User: The target is a PRD domain-containing protein from Streptobacillus, possibly just one domain of it, and the binder is an antibody Fv.

Target: MENLKMRVDILKQAGVIDENISSNVLKVIDMFKDKYNISLNEENGSMLVTHLTMMLKRMRDGESINPLESEELEELKTFTVYENAKDIYSKIEESINQKIDENEHGFMMTHLVTLLGGN

Starting design: VH: QVQLQQPGAELVKPGASVKLSCKASGYTFTSYALHWVKQRPGHGLEWIGEIAPRYGLINYNEKIQKKATLTADKSSSTAFMQLSSLTSEDSAVYYCARPESPGGMAVWGAGTTVTVSS VL: DILLTQSPAILSVSPGERVSFSCRASQSVSKYLHWYQQRTNGSPRLLIKYASKLESGIPSRFSGSGSGTDFTLSINSVESEDIANYYCQQNSGGTLTFGSGTKLEIK

A model of the two together, with the target as the first chain:
């Protein structure tokens, strides 16, 4: 957890992200521990935290991406933890006080299912 | 047309391992999770776990002792379950099954009967 | 973990009678409850998905109802081919659980 928070701080100090993005990513990291008892670390959380950080930067800058192809998400929708990932997705939006862009939905859901699967 | 093909039977000795196969046909293997279900004689159905072949994600039933290791080979559209350290309590029929989105498990293999015998 | 309690363990009815199978969840599973038929020496067969939606190819004499914690599978006119075990299954809450089953016998 501390190493991921330090990585976020390094990105802020380097000017890649601003204070608002940094603060929101840290809120999400804390939310995982506080609400789900999931301590994010370099092994389980670096890809999720990196994606979240870059997603928030894209949303701040008004940048849009092509959404994940629907066939790639269909497999995950049949996976048992998908409903849990949907709940966490909503809690992320609450933590950052912001809706995630629709084009980001599939990529964020993939990272969340990946985090919850593989136990 | 959608089918999950499983071998009919496996006879194994206590303490050994066995690798069960489930070959998918008639659909895109990487578009669905695949589940494994155990049924001992005189018992109901017990969920073992699931695999998502495209992403390589695996989720096991944490409420039972881990005996299974799930894998998949995308090039052959085949899922595998290896059962280790076998005992008589592992004698059962083992099914693979495919859920549909959004639904229950619409497609089932015929099952492999594993008999653990000294 | 969500426990599914099926009752009774055995139903014995005459051909043509209406029969109902009960499944009760230990906590709400919303509509994420499915019903299966398993004949002797056969694989499970999906009958009802999402509590009430009839699976394609299943005879219309089968129906499902309920939401939350109390669910019912019904056969409005039992036929001899319906001799089987019937299982409910939920996929709410991150794991997959089956009920203990109800055996249908024909007198």

How does the antibody sit?

Reply: All structures and binding outcomes here are predictions, with no measured affinities behind them. Numbering runs sequentially along each chain.

Heavy CDR-H2 makes most of the contacts. Heavy Arg54 and Tyr55 lie against the target helix bearing Glu72 and Glu75. Heavy Glu50, Ala52, Leu57 and Asn59 surround target Phe79, and Glu50 hydrogen-bonds to target Thr80. The light chain reaches target Glu83 and Asn84.

User: What happens with heavy Y55R and light K31N?

Reply: The modelled interface improves, and this candidate becomes the reference. Heavy Tyr55 packs against target Glu72, Leu76 and Thr110 and hydrogen-bonds to the Glu72 backbone. Arginine gives up Leu76 but forms a salt bridge with Glu72. Light position 31 has no steady contact either way, so charge pairing is the likelier cause.

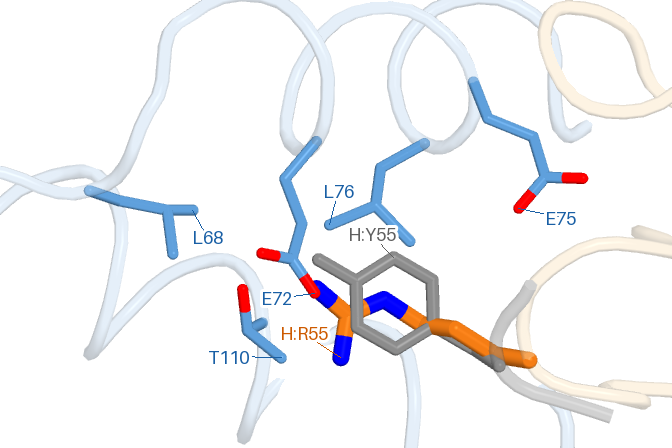
Heavy Y55R, with the old side chain gray, the new one orange, and target residues including Glu72 and Thr110 blue. Throughout, dashed lines are the polar contacts of just the one model drawn; a bond that most other predictions lack is treated as absent in the text.

User: And heavy R55K with light G93S and L96M?

Reply: Predicted binding is weaker, so the reference stays. Lysine keeps the salt bridge but loses target Thr110, suggesting that charge alone is insufficient. Light Met96 also loosens leucine's packing on target Thr80, although light Ser93 gains a backbone hydrogen bond to target Asn84.

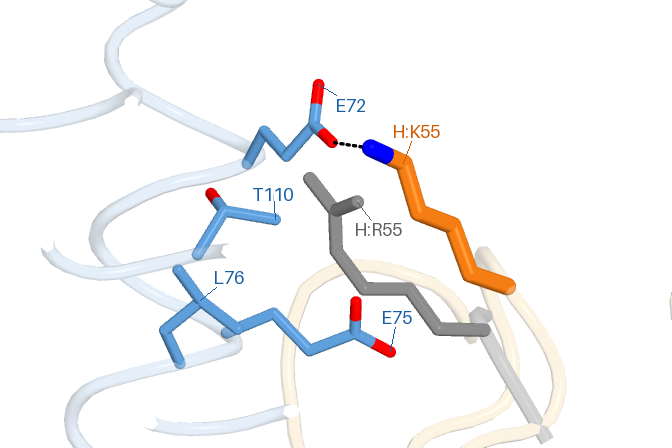
Heavy R55K near target Glu72 and Thr110.

User: What about heavy L34M, A52L and I58T?

Reply: Together they are expected to help, and all carry forward. Like alanine, heavy Leu52 contacts target Glu75 and Phe79, probably filling the space better. Heavy Thr58 makes a backbone hydrogen bond with target Gly118, which isoleucine only grazes in the reference, and heavy Asn59 and Tyr60 gain bonds to target Asn119. Heavy position 34 makes no steady contact.

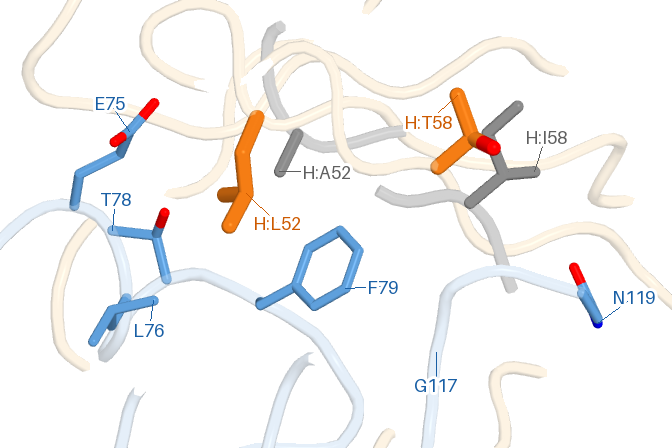
Heavy A52L and I58T with target Glu75, Phe79 and Asn119.

User: How do heavy R55I, T58Q and N59Y fare?

Reply: The modelled interface deteriorates sharply, and they are dropped. Isoleucine reaches target Leu76 but cannot pair with Glu72. Heavy Gln58 bonds to target Asn119 instead of Gly118, while heavy Tyr59 trades its Asn119 bond for broader packing around Phe79. That packing apparently cannot offset the polar losses.

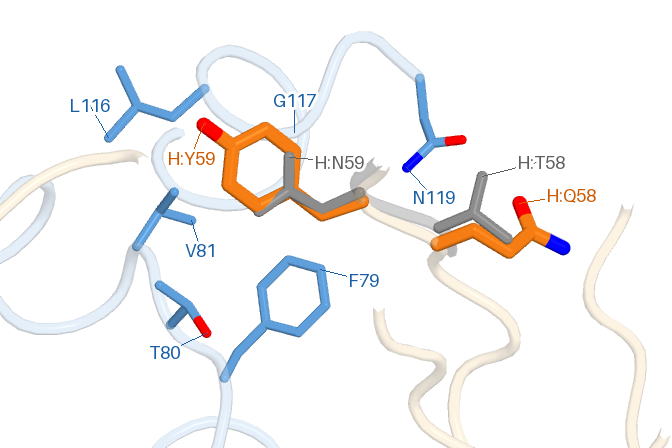
Heavy N59Y and T58Q with target Phe79, Val81 and Asn119.

User: What do heavy E50M and P99R do?

Reply: Predicted binding is far weaker, with no reliable placement, so neither stays. Methionine cannot reproduce heavy Glu50's hydrogen bonds to the side chain and backbone of target Thr80. Arginine also adds bulk where heavy Pro99 skims target Thr78. Either could be responsible.

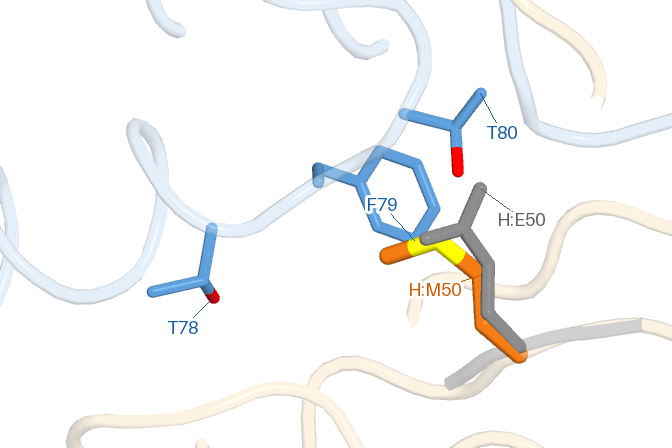
Heavy E50M overlaid on the earlier pose, near target Phe79 and Thr80.

User: Suppose heavy S31F joins heavy L52A and R55Y?

Reply: This is expected to hurt badly; the pose becomes uncertain and the reference stands. The reversions remove leucine's bulk and arginine's salt bridge. Yet the starting design docks with both original residues, so phenylalanine may add crowding where heavy Ser31 brushes the target helix.

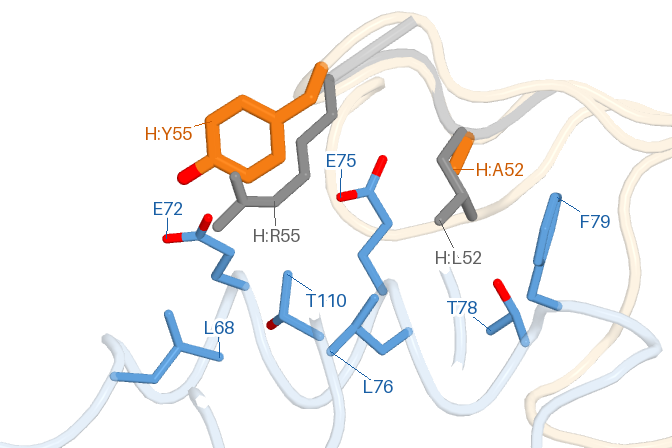
Heavy R55Y and L52A overlaid on the earlier pose, with target Glu72, Glu75 and Phe79.

User: And heavy L57I with light S92A?

Reply: The modelled interaction gets stronger, giving a new reference. Isoleucine keeps leucine's contacts with target Phe79 and Val113, though not Thr114 in this model. Heavy Asn59 gains target Gly117 and light Gly94 bonds to target Asn84, but the bonds to target Gly118 and Asn119 disappear. Light position 92 stays out of steady contact. These exchanges don't clearly explain the gain.

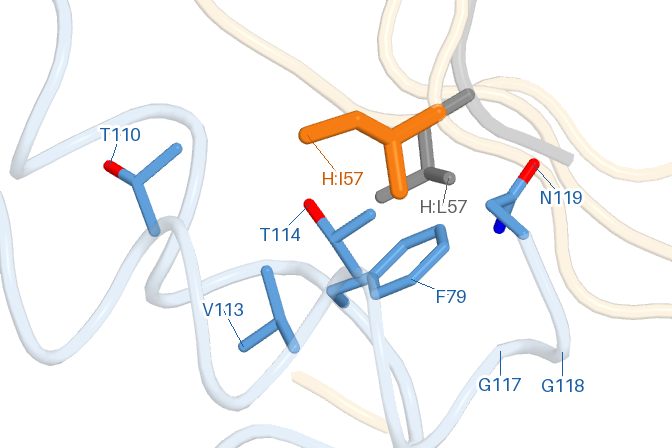
Heavy L57I beside target Phe79, Val113 and Thr114.

User: What follows from heavy E50P, L52F and R55K?

Reply: Predicted binding is much weaker, without a trustworthy pose, and they are discarded. Proline removes the carboxylate that bonds to target Thr80. Phenylalanine may be too large for leucine's place against target Glu75, Leu76 and Phe79, and lysine shortens the reach toward Thr110.

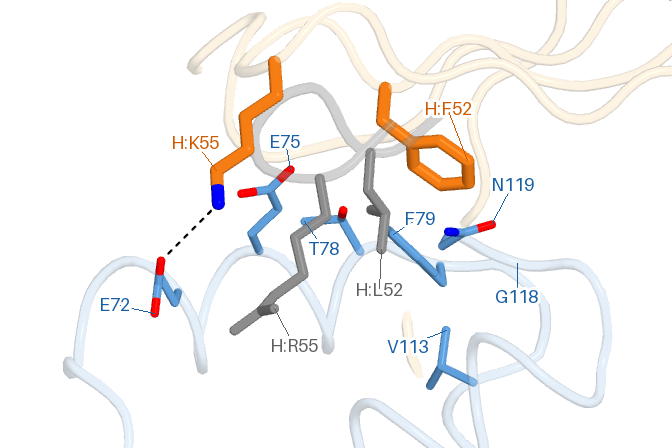
Heavy L52F and R55K with target Glu72, Glu75 and Phe79.

User: How about heavy L52A with light Y32L and T95L?

Reply: The modelled interface deteriorates greatly, leaving the reference in place. Alanine keeps target Glu75 and Phe79 but loses Leu76, consistent with an underfilled space. Light position 32 loses a faint contact with target Glu83, and light 95 still just brushes Thr80, though these changes may contribute too.

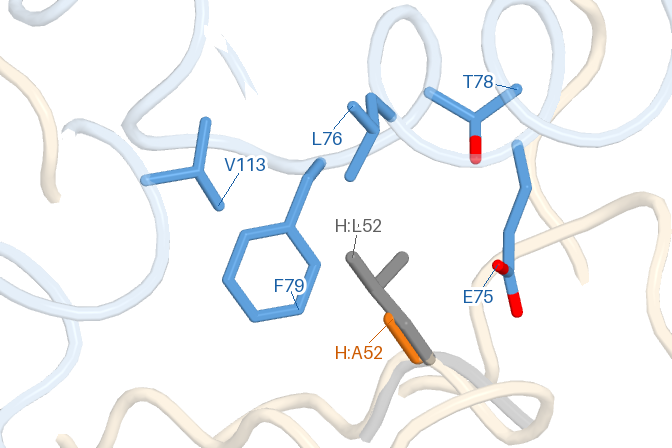
Heavy L52A near target Glu75, Leu76 and Phe79.

User: What of heavy G104V and M105L with light Y32K?

Reply: These are expected to help, and the candidate becomes the reference. None of the new residues steadily touches the target. Light Leu96 gains packing on target Thr80, while heavy Ala33's packing on Thr78 and light Gly94's bond to Asn84 go. The effect may be indirect, perhaps through CDR-H3 shape.

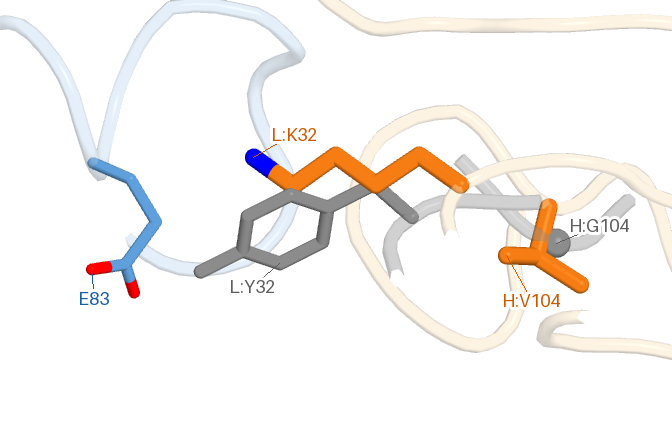
Light Y32K and heavy G104V, shown with target Glu83.

User: And heavy I51V with P102K?

Reply: The modelled interaction gets weaker, so neither is kept. Lysine retains proline's contact with target Thr78 and adds Tyr82 and a salt bridge to Glu83. However, heavy Leu52 loses target Leu76, while heavy position 51 still only grazes Phe79. Losing proline's rigidity may cost more than an exposed ion pair returns.

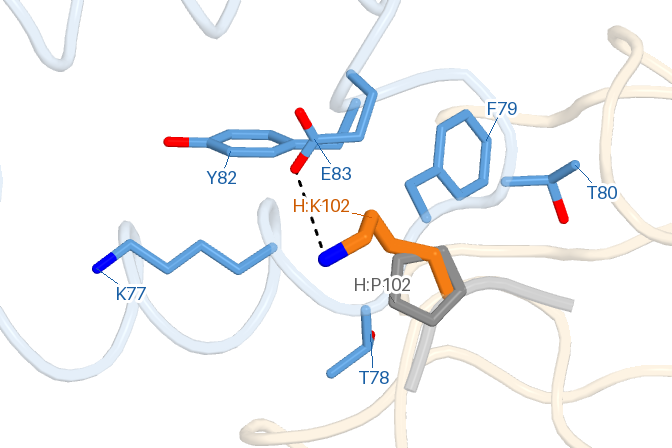
Heavy P102K with target Thr78, Tyr82 and Glu83.

User: What comes of heavy R54E and R55Y?

Reply: Predicted binding is far weaker and no convincing pose emerges, so the reference holds. Heavy Arg54 lies against target Glu71, Glu72 and Glu75, which would probably repel glutamate. Tyrosine also removes the neighbouring salt bridge.

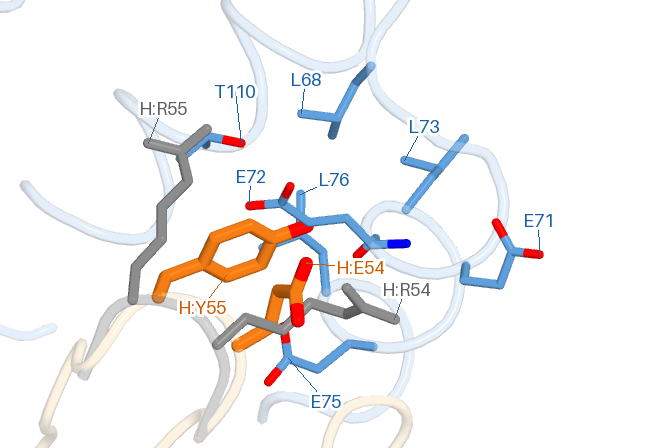
Heavy R55Y and R54E overlaid on the earlier pose, near target Glu71, Glu72 and Glu75.

User: Take heavy T58D, N59L and P102W.

Reply: They are expected to hurt severely and are dropped, with the placement unresolved. In the reference, heavy Thr58 hydrogen-bonds to target Asn119, heavy Asn59 rests on Phe79 and Gly117, and heavy Pro102 on Thr78. Added charge, lost polarity or tryptophan's bulk could each disturb this.

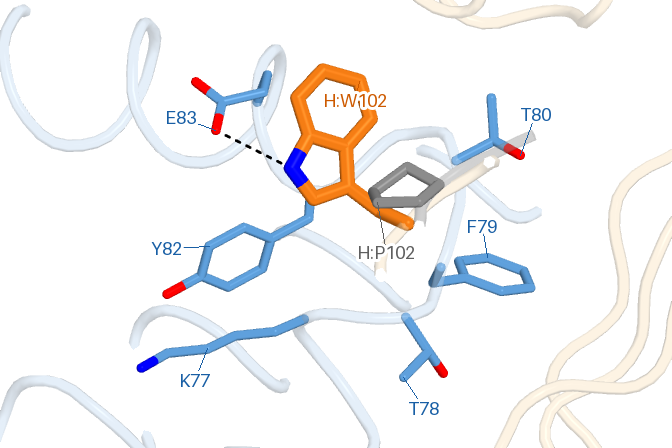
Heavy P102W near target Thr78, Tyr82 and Glu83.

User: What about heavy R54F and P102D with light L96F?

Reply: The modelled interface deteriorates markedly, so the reference remains. Heavy Phe54 keeps the backbone bond to target Glu75, but of the three glutamates it packs only on Glu72, and it offers no positive charge. Heavy Asp102 and light Phe96 also loosen the packing on target Thr78 and Thr80, respectively.

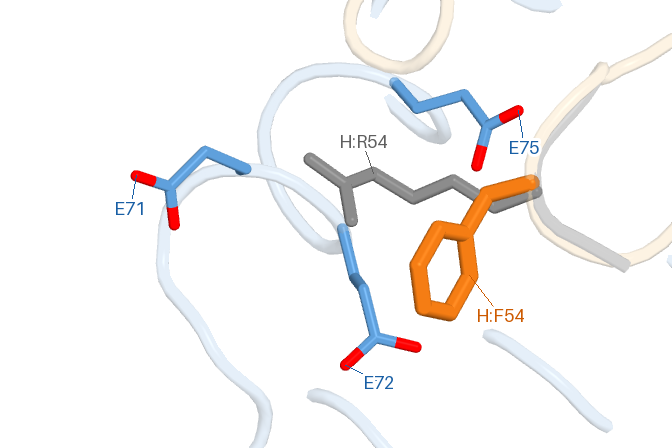
Heavy R54F facing target Glu71, Glu72 and Glu75.

User: And heavy R54Q with I57Q?

Reply: Predicted binding is weaker, and neither carries forward. Heavy Gln54 likewise loses charge and packing on target Glu71 and Glu75. Heavy Gln57 keeps target Thr114 but loses Phe79 and Val113, which probably prefer a nonpolar partner. Heavy Thr28 and Thr30 pick up target Glu71, apparently without compensating.

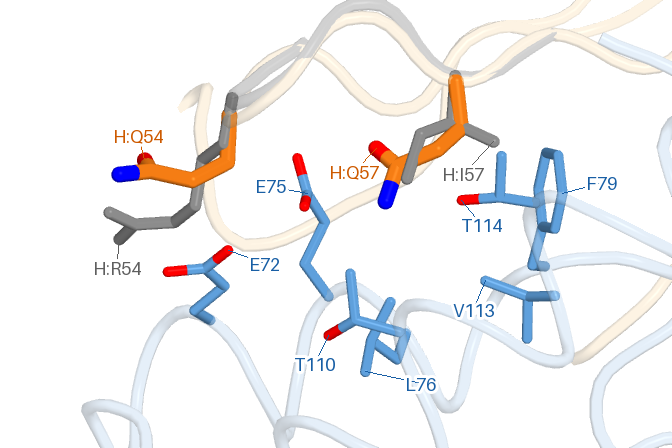
Heavy I57Q and R54Q with target Glu72, Phe79 and Thr114.

User: Which design comes out best?

Reply: The candidate that adds heavy G104V and M105L and light Y32K. It also carries heavy L34M, A52L, Y55R, L57I and I58T, and light K31N and S92A. Its modelled interface is confident, and predicted binding is far stronger than at the start.

Final design: VH: QVQLQQPGAELVKPGASVKLSCKASGYTFTSYAMHWVKQRPGHGLEWIGEILPRRGITNYNEKIQKKATLTADKSSSTAFMQLSSLTSEDSAVYYCARPESPGVLAVWGAGTTVTVSS VL: DILLTQSPAILSVSPGERVSFSCRASQSVSNKLHWYQQRTNGSPRLLIKYASKLESGIPSRFSGSGSGTDFTLSINSVESEDIANYYCQQNAGGTLTFGSGTKLEIK

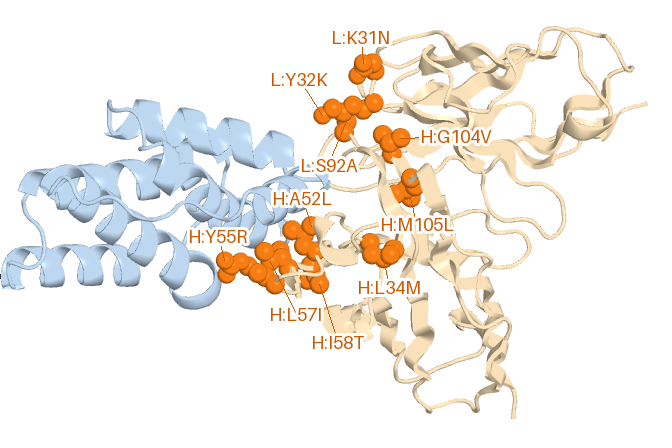
The final complex, with the target pale blue, the binder pale orange and side chains that differ from the start as orange spheres.

User: So what does this target want from a binder?

Reply: The predictions favor arginines at heavy 54 and 55 against the target's acidic helix, and medium aliphatic residues around target Phe79: heavy Leu52 and Ile57. They favor keeping heavy Glu50 bonded to target Thr80 with light Leu96 packed alongside, small polar residues at heavy 58 and 59 near the target's C-terminus, and heavy Pro102 against target Thr78.

They disfavor losing those positive charges, shrinking or aromatically enlarging heavy 52, making heavy 57 polar, and replacing heavy Glu50 or Pro102. Extra contacts alone do not ensure stronger predicted binding. Since every candidate combines changes, each single-position preference remains an inference.